# A helical minibinder against a bacterial plasmid stabilization protein

The target is a plasmid stabilization protein from bacteria, and the binder is a 75-residue helical design.

Target sequence: MTTKLVWTPRARSDVKKIYVDIGKSQPLAAERYFARFRAKAESLIDHPHLGERHPEIFPSARMLVEAPYVILYETVPDTDDDEIRCVEIVRVNDGRRDLRTLF

Starting design: DEDEEIIEELWEELMELIKKLKNKPGNSKAAVKRVIDFIHFFFDDDDDDMDIDELIEILEAIIKVIEFFLEAADQ

Computed backbone of the complex, before any changes:
């Protein structure tokens, strides 16, 4: 059984805005961040629990770091068990801001 | 209609740059894959609600990236 990776519309919008903002002046850096975000998220297909829980952000929150950004996701079901059907990328944001304000 | 013409021109430029990149030696295969992955990520889903201004900005950013890869390949 293969875990499905899904990007929410808001997470895709987050990545678009990062890409466009950086790409206006640093197109290679923008491409590198995009590739890194995708690679980190894709690692969750085989390792859905790789990110630590951060329930202070929202109850099901898990986090991966791609500095200075963080990738916020959740598993479906929201359990620590091996049978995860889906990993849903919820947000990609600057990790220096108060992430609780995003929700 | 004016925005639609701009998008068509940007799309044509993008396709031409991809053809040029495919014909470059060295890392062209990896670079083309990166561009195609980007296109699929942003354009492959019917539920993607993208306005025209956002589409123009994304196409312009992709074109700048390909131009950078082409310049690097000439070295």
């Amino acid at each position: 059984m293969t875990t499905k990776l899904v990007w929410t519309p808001r997470a895709r919008s987050d990545v678009k805005k990062i890409y466009v903002d950086i790409g206006k002046s640093q197109p290679l850096a923008a491409e590198r961040y995009f590739a890194r975000f995708r690679a980190k998220a894709e690692s969750l297909i085989d390792h859905p629990h790789l990110g630590e829980r951060h329930p202070e952000i929202f109850p099901s929150a898990r986090m991966l770091v791609e500095a200075p950004y963080v990738i916020l996701y959740e598993t479906v079901p929201d359990t620590d068990d091996d049978e995860i059907r889906c990993v849903e990328i919820v947000r990609v944001n600057d990790g220096r801001r108060d992430l609780r304000t995003l929700f | 209609d004016e925005d639609e013409e701009i998008i068509e021109e940007l799309w044509e430029e993008l396709m031409e740059l991809i053809k040029k990149l495919k014909n470059k030696p060295g890392n062209s295969k990896a670079a083309v894959k990166r561009v195609i992955d980007f296109i699929h990520f942003f354009f492959d889903d019917d539920d993607d609600d993208m306005d025209i201004d956002e589409l123009i900005e994304i196409l312009e950013a992709i074109i700048k990236v390909i131009e950078f890869f082409l310049e690097a390949a000439d070295q």

The binder lays its second and third helices across a largely helical face of the target. From helix 2, binder F38, F41 and F42 cover a patch around target V15, Y19 and F34. Helix 3 runs past target V20, P27 and L28. Salt bridges join binder R34 to target E31, and binder D45, in the connecting loop, to target R12.

All structures and binding effects here are computed, not measured. Each mutant is made from and compared with the template, the best design so far.

## A61->G

Binder A61, in helix 3, rests against target Y19. With glycine there, the mutant ranks worse and is set aside. It cannot be placed reliably on the target, but glycine both removes the contacting methyl group and tends to loosen a helix, and either could be responsible.

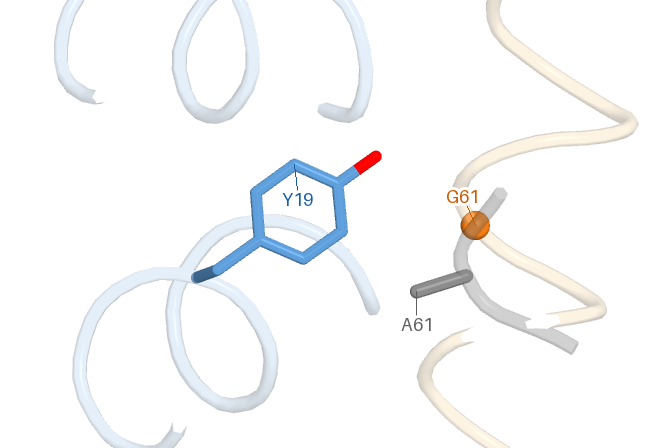
A61->G beside target Y19, with the old side chain in gray, the new residue in orange and the target in blue. In every panel, a dashed line is a polar contact in that particular model; the text goes by what most predictions agree on, which may be fewer bonds.

## F41->L

Binder F41, in helix 2, nestles among target W7, R12, V15, F34 and R38. Leucine reduces predicted binding, so F41 stays. The mutant's position is uncertain. Leucine is hydrophobic, but probably cannot cover as much of this site as a flat ring.

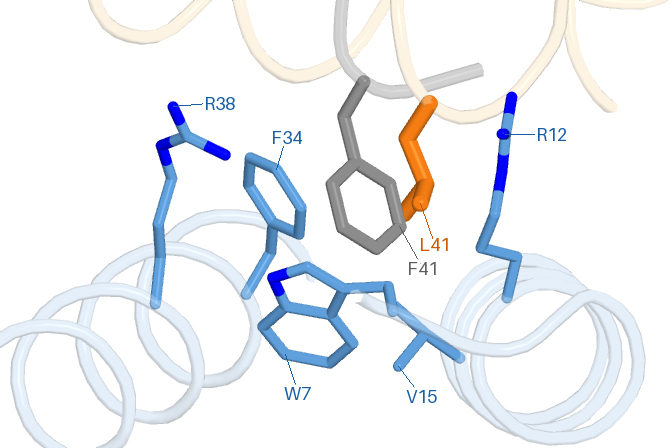
F41->L among target W7, R12, V15, F34 and R38.

## F41->L and F69->I

The same leucine is paired with isoleucine in place of binder F69, which touches target E31 from helix 3. This is a poorer predicted binder, and neither replacement is kept. No dependable complex emerges. Since F41->L is unfavorable alone, the loss need not involve position 69.

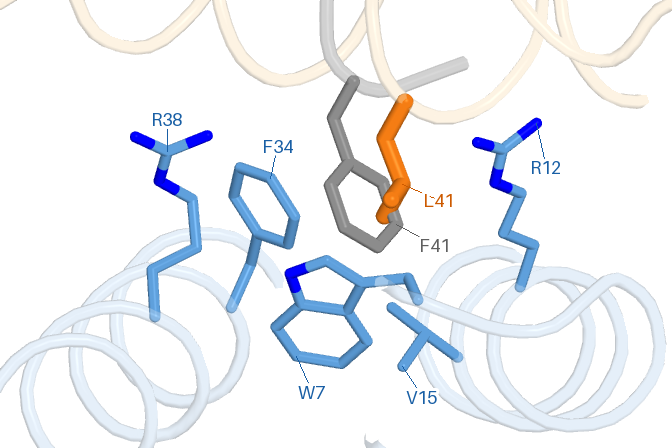
F41->L in the double mutant, with target W7, R12, V15, F34 and R38.

## F38->R and F69->I

Binder F38 lies against target Y19 and F34, and binder F69 against target E31. Replacing them with arginine and isoleucine leaves predicted binding about the same, and the template stands.

The new arginine touches target F34 and forms a salt bridge with target E31, while binder R34 loses its own bridge to that glutamate. Binder I69 makes no lasting contact, and binder I58 reaches target Y19. Gains and losses may roughly cancel.

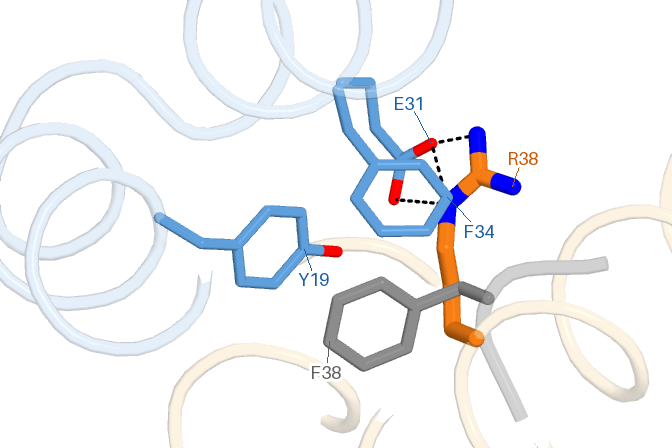
F38->R with target Y19, E31 and F34.

## F41->V

Valine replaces binder F41 in the site lined by target W7, V15 and F34. The predicted effect is negative, and the template is retained. Although the new contacts are unresolved, valine is smaller still than leucine and less suited to a helix, so it probably leaves the site underfilled.

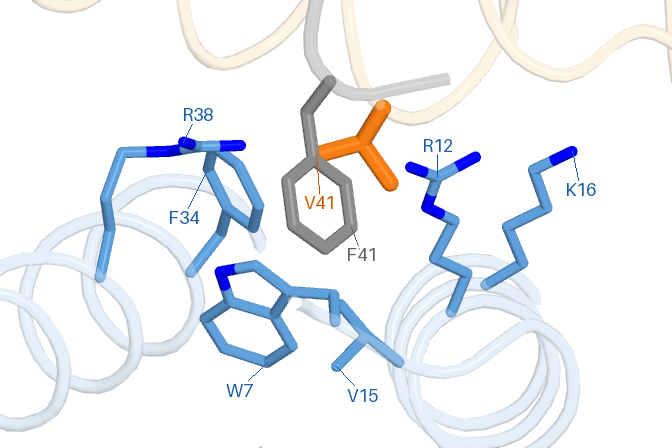
F41->V among target W7, R12, V15, K16, F34 and R38.

## R34->H and D47->F

Binder R34 pairs with target E31 from helix 2, whereas binder D47, in the loop, only grazes target R12. With histidine and phenylalanine in their places, the mutant ranks lower and is dropped. Its placement is unclear. Both replacements remove a charge near an opposite one on the target, a plausible cost that cannot be assigned to either alone.

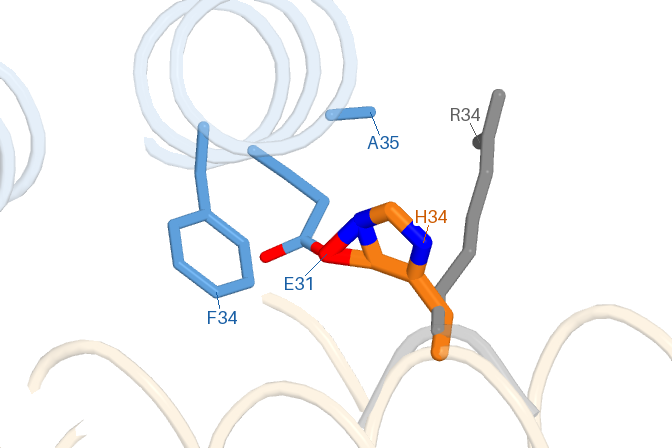
R34->H with target E31, F34 and A35.

## F38->Y and D47->F

Tyrosine adds a hydroxyl to binder F38, beside target Y19 and F34, and phenylalanine again replaces binder D47 near target R12. Predicted binding is reduced, leaving the template as it is. There are no trustworthy contacts to explain the result. D47->F is common to this mutant and the previous one, which makes it a suspect, but it is not isolated.

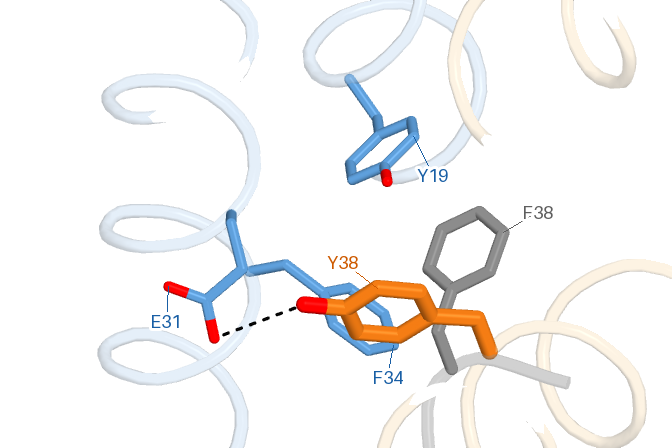
F38->Y with target Y19, E31 and F34.

## K64->W

Binder K64, in helix 3, leans on target P27. Tryptophan here makes a poorer predicted binder and is not adopted. The complex is ill defined, but a rigid, bulky ring may fit this spot less easily than a flexible chain with a charged tip.

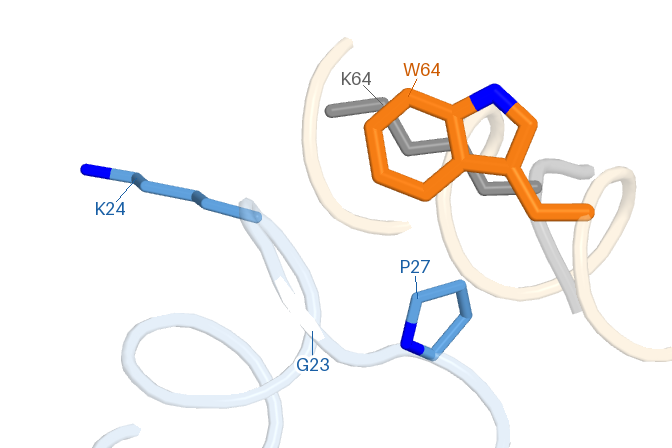
K64->W near target G23, K24 and P27.

## E57->D and F68->H

In helix 3, binder E57 touches target V20, and binder F68 touches target L28. The aspartate and histidine mutant ranks about level with the template, which remains in place.

Binder D57 still meets target V20 and adds a salt bridge to target K24, while binder H68 contacts target P27 and L28. The extra bridge brings no evident net benefit, perhaps because surface charges are already well satisfied by water.

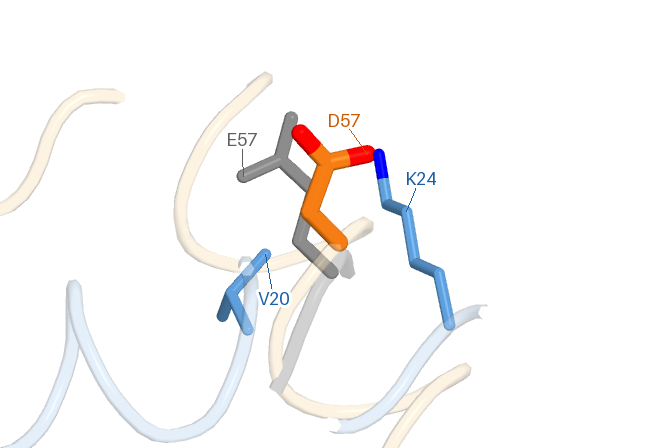
E57->D with target V20 and K24.

## D45->E and F68->M

Glutamate lengthens binder D45, the salt-bridge partner of target R12, and methionine replaces binder F68 beside target L28. Predicted binding is essentially unchanged, and neither is carried forward.

Binder E45 has no persistent hold on the target, while binder M68 lies against target P27 and L28. Either the bridge and the ring are both dispensable, or the two changes offset each other.

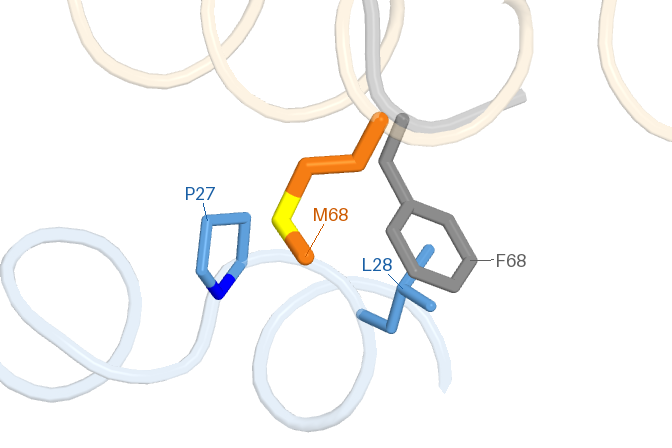
F68->M with target P27 and L28.

## F38->E

Glutamate takes the place of binder F38 against target Y19 and F34. Predicted binding is improved, and this mutant becomes the template.

Binder E38 keeps both neighbors and forms a hydrogen bond with target Y19, although its charge sits close to that of target E31. The bond, or relief of crowding among the binder's rings, may outweigh that repulsion.

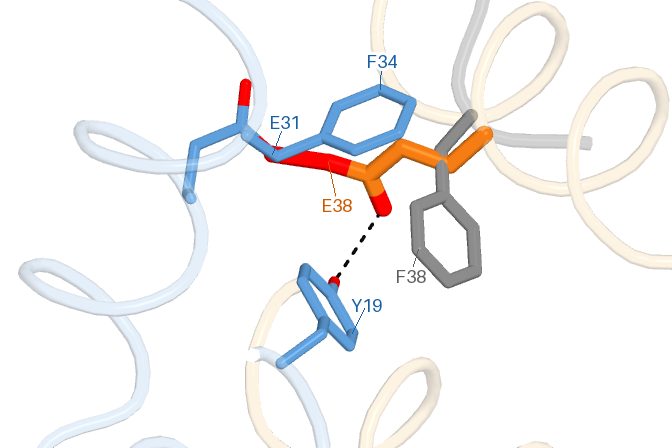
F38->E with target Y19, E31 and F34.

## D45->N and K64->R

In this template, binder D45 pairs with target R12, and binder K64 touches target P27 while hydrogen-bonding to the backbone of target K24. With asparagine and arginine, the mutant ranks higher, and both replacements are carried forward.

Binder N45 stays against target R12 without the salt bridge. Binder R64 still meets target P27 but bonds to the backbone of target G23. Arginine's longer reach may suit that backbone, though its share of the gain cannot be separated from asparagine's.

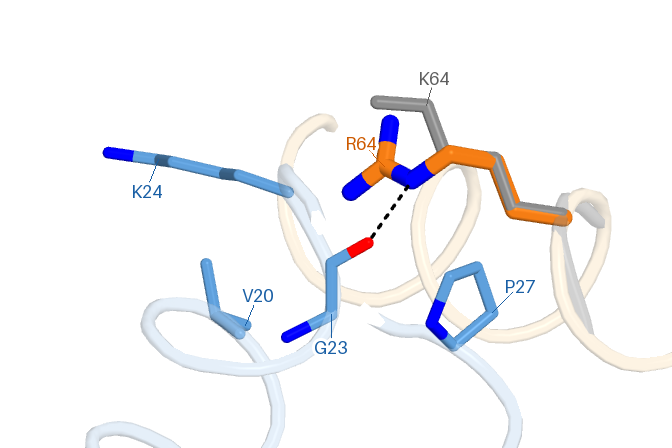
K64->R with target V20, G23, K24 and P27.

## F41->L and E54->G

Binder F41 now contacts target W7, R12, V15 and F34, with a backbone hydrogen bond to that arginine. Binder E54, in helix 3, forms a salt bridge with target K16. Changing them to leucine and glycine gives a far poorer predicted binder, which is discarded.

No reliable arrangement is found. Losing a bridge and weakening a helix may compound the cost already seen for leucine.

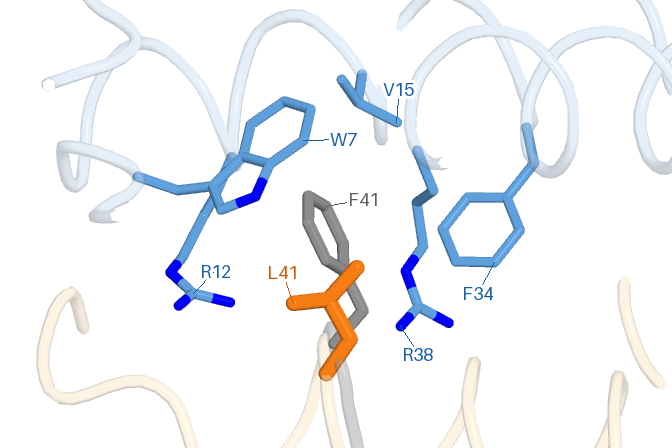
F41->L, with the mutant laid onto the earlier design's pose, among target W7, R12, V15, F34 and R38.

## E38->F and F42->A

Binder E38, hydrogen-bonded to target Y19, reverts to phenylalanine. One helical turn away, alanine replaces binder F42, which touches target V15, K16, Y19 and F34. The mutant ranks far better and is the new template.

Binder F38 now reaches target K16 as well as target Y19 and F34, while binder A42 touches only that lysine. In the loop, binder D47 and D48 gain salt bridges to target R12, and D48 also pairs with target K16. Binder F41 loses its backbone hydrogen bond, and binder I58 leaves target Y19 and V20.

A likely reading is that rings at binder positions 38 and 42 compete for room, and that keeping just the first lets the loop settle closer. The gain belongs to the pair, since A42 is not tested alone.

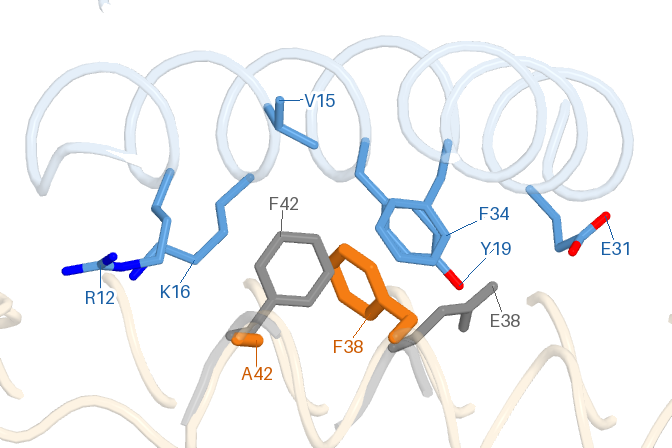
E38->F and F42->A with target R12, V15, K16, Y19, E31 and F34.

## F41->L alongside A42

In the remodelled interface, binder F41 still sits among target W7, R12, V15 and F34. The predicted effect of leucine is negative, so phenylalanine remains.

Leucine keeps those neighbors and makes a backbone hydrogen bond to target R12. Binder D37 gains contact with target F34, and binder F68 with target P27, but binder D47 loses its bridge to target R12 and binder R64 parts from target K24. The smaller side chain seems to shift the binder, so that the same neighbors need not mean an equally good fit.

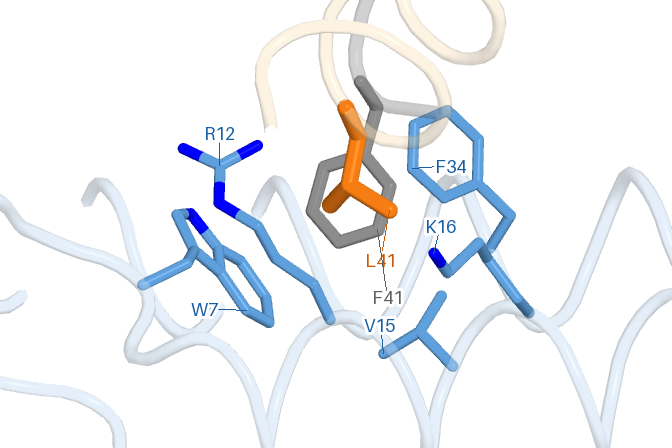
F41->L with target W7, R12, V15, K16 and F34.

## E57->T and I62->V

Along helix 3, threonine replaces binder E57 beside target V20, and valine replaces binder I62, which just brushes target Y19. The mutant ranks lower and is not kept.

Both local contacts persist, but the loop changes. Binder N45 leaves target R12 and binder D48 loses its salt bridges, while binder D44 pairs with that arginine instead. Poorer helix formation or altered internal packing might be transmitted to the loop, though the contacts do not show how.

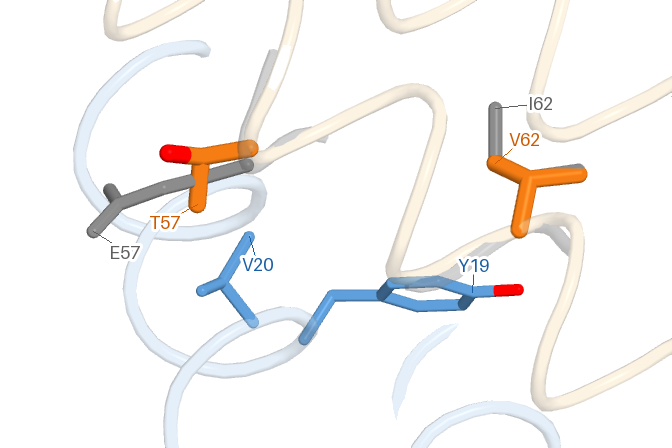
E57->T and I62->V with target Y19 and V20.

## D3->K and R34->T

Binder D3, in helix 1, has no regular contact with the target, while binder R34 pairs with target E31. With lysine and threonine, predicted binding is reduced, and the template stands.

Binder K3 stays clear of the target. Binder T34 touches target E31 but cannot form a salt bridge. That loss is the simplest explanation, although the distant charge reversal may contribute.

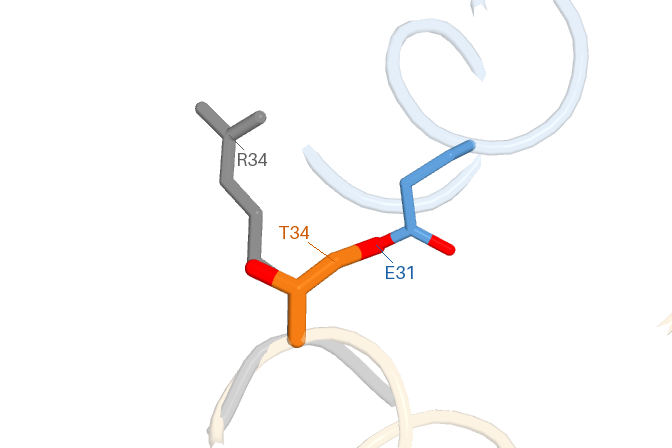
R34->T beside target E31.

## F68->A

Binder F68, toward the end of helix 3, rests on target L28. Trimming it to alanine yields a better predicted binder, which becomes the template.

Binder A68 touches both target P27 and L28, while binder D48 gives up its bridge to target R12. A small, helix-favoring residue may let the surfaces meet more comfortably. Histidine and methionine reach the same neighbors in earlier double mutants without a gain, so touching target P27 is unlikely to be the whole reason.

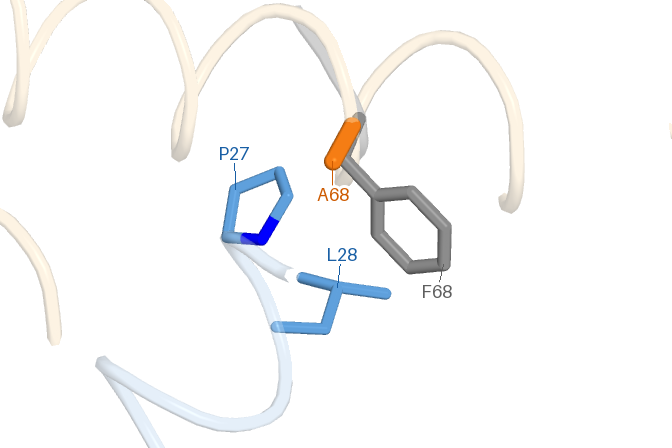
F68->A with target P27 and L28.

## The final design

This last template is the best design overall. It carries F42->A, D45->N, K64->R and F68->A, ranks far better than the start, and has a confidently predicted interface.

Final sequence: DEDEEIIEELWEELMELIKKLKNKPGNSKAAVKRVIDFIHFAFDNDDDDMDIDELIEILEAIIRVIEAFLEAADQ

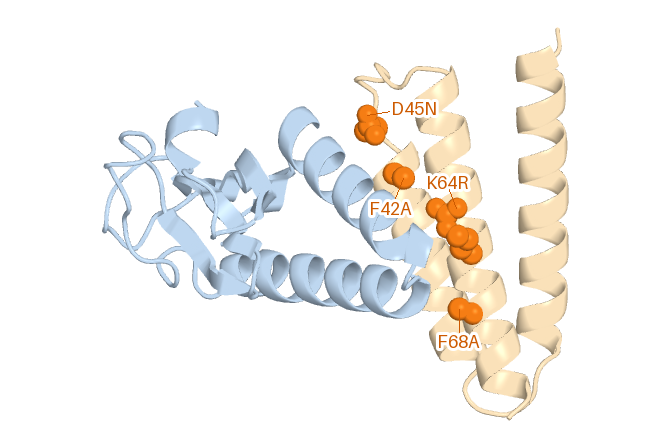
The whole final complex, with the target in pale blue, the binder in pale orange and side chains that differ from the start as orange spheres.

## What this target wants from a binder

The predictions favor an aromatic center on helix 2, with binder F41 against target W7, R12, V15 and F34, and binder F38 against target K16, Y19 and F34. Binder position 38 depends on its surroundings: glutamate ranks higher while F42 is present, but the best combination tried is F38 with a small A42.

Around that center they favor complementary charges. Binder R34 pairs with target E31, binder D37 with target R38, and an acidic loop faces target R12 and K16, although binder position 45 can be neutral. On helix 3, the preferred design has alanine at 61 against target Y19, arginine at 64 bonding to the backbone of target G23, and alanine at 68 against target P27 and L28.

The replacements to avoid, by these predictions, are leucine or valine at binder position 41, glycine at 61 and tryptophan at 64. Removing binder R34 also looks costly, though that evidence comes only from double mutants. Bulk appears useful at 38 and 41, while the highest-ranking design keeps 42 and 68 small.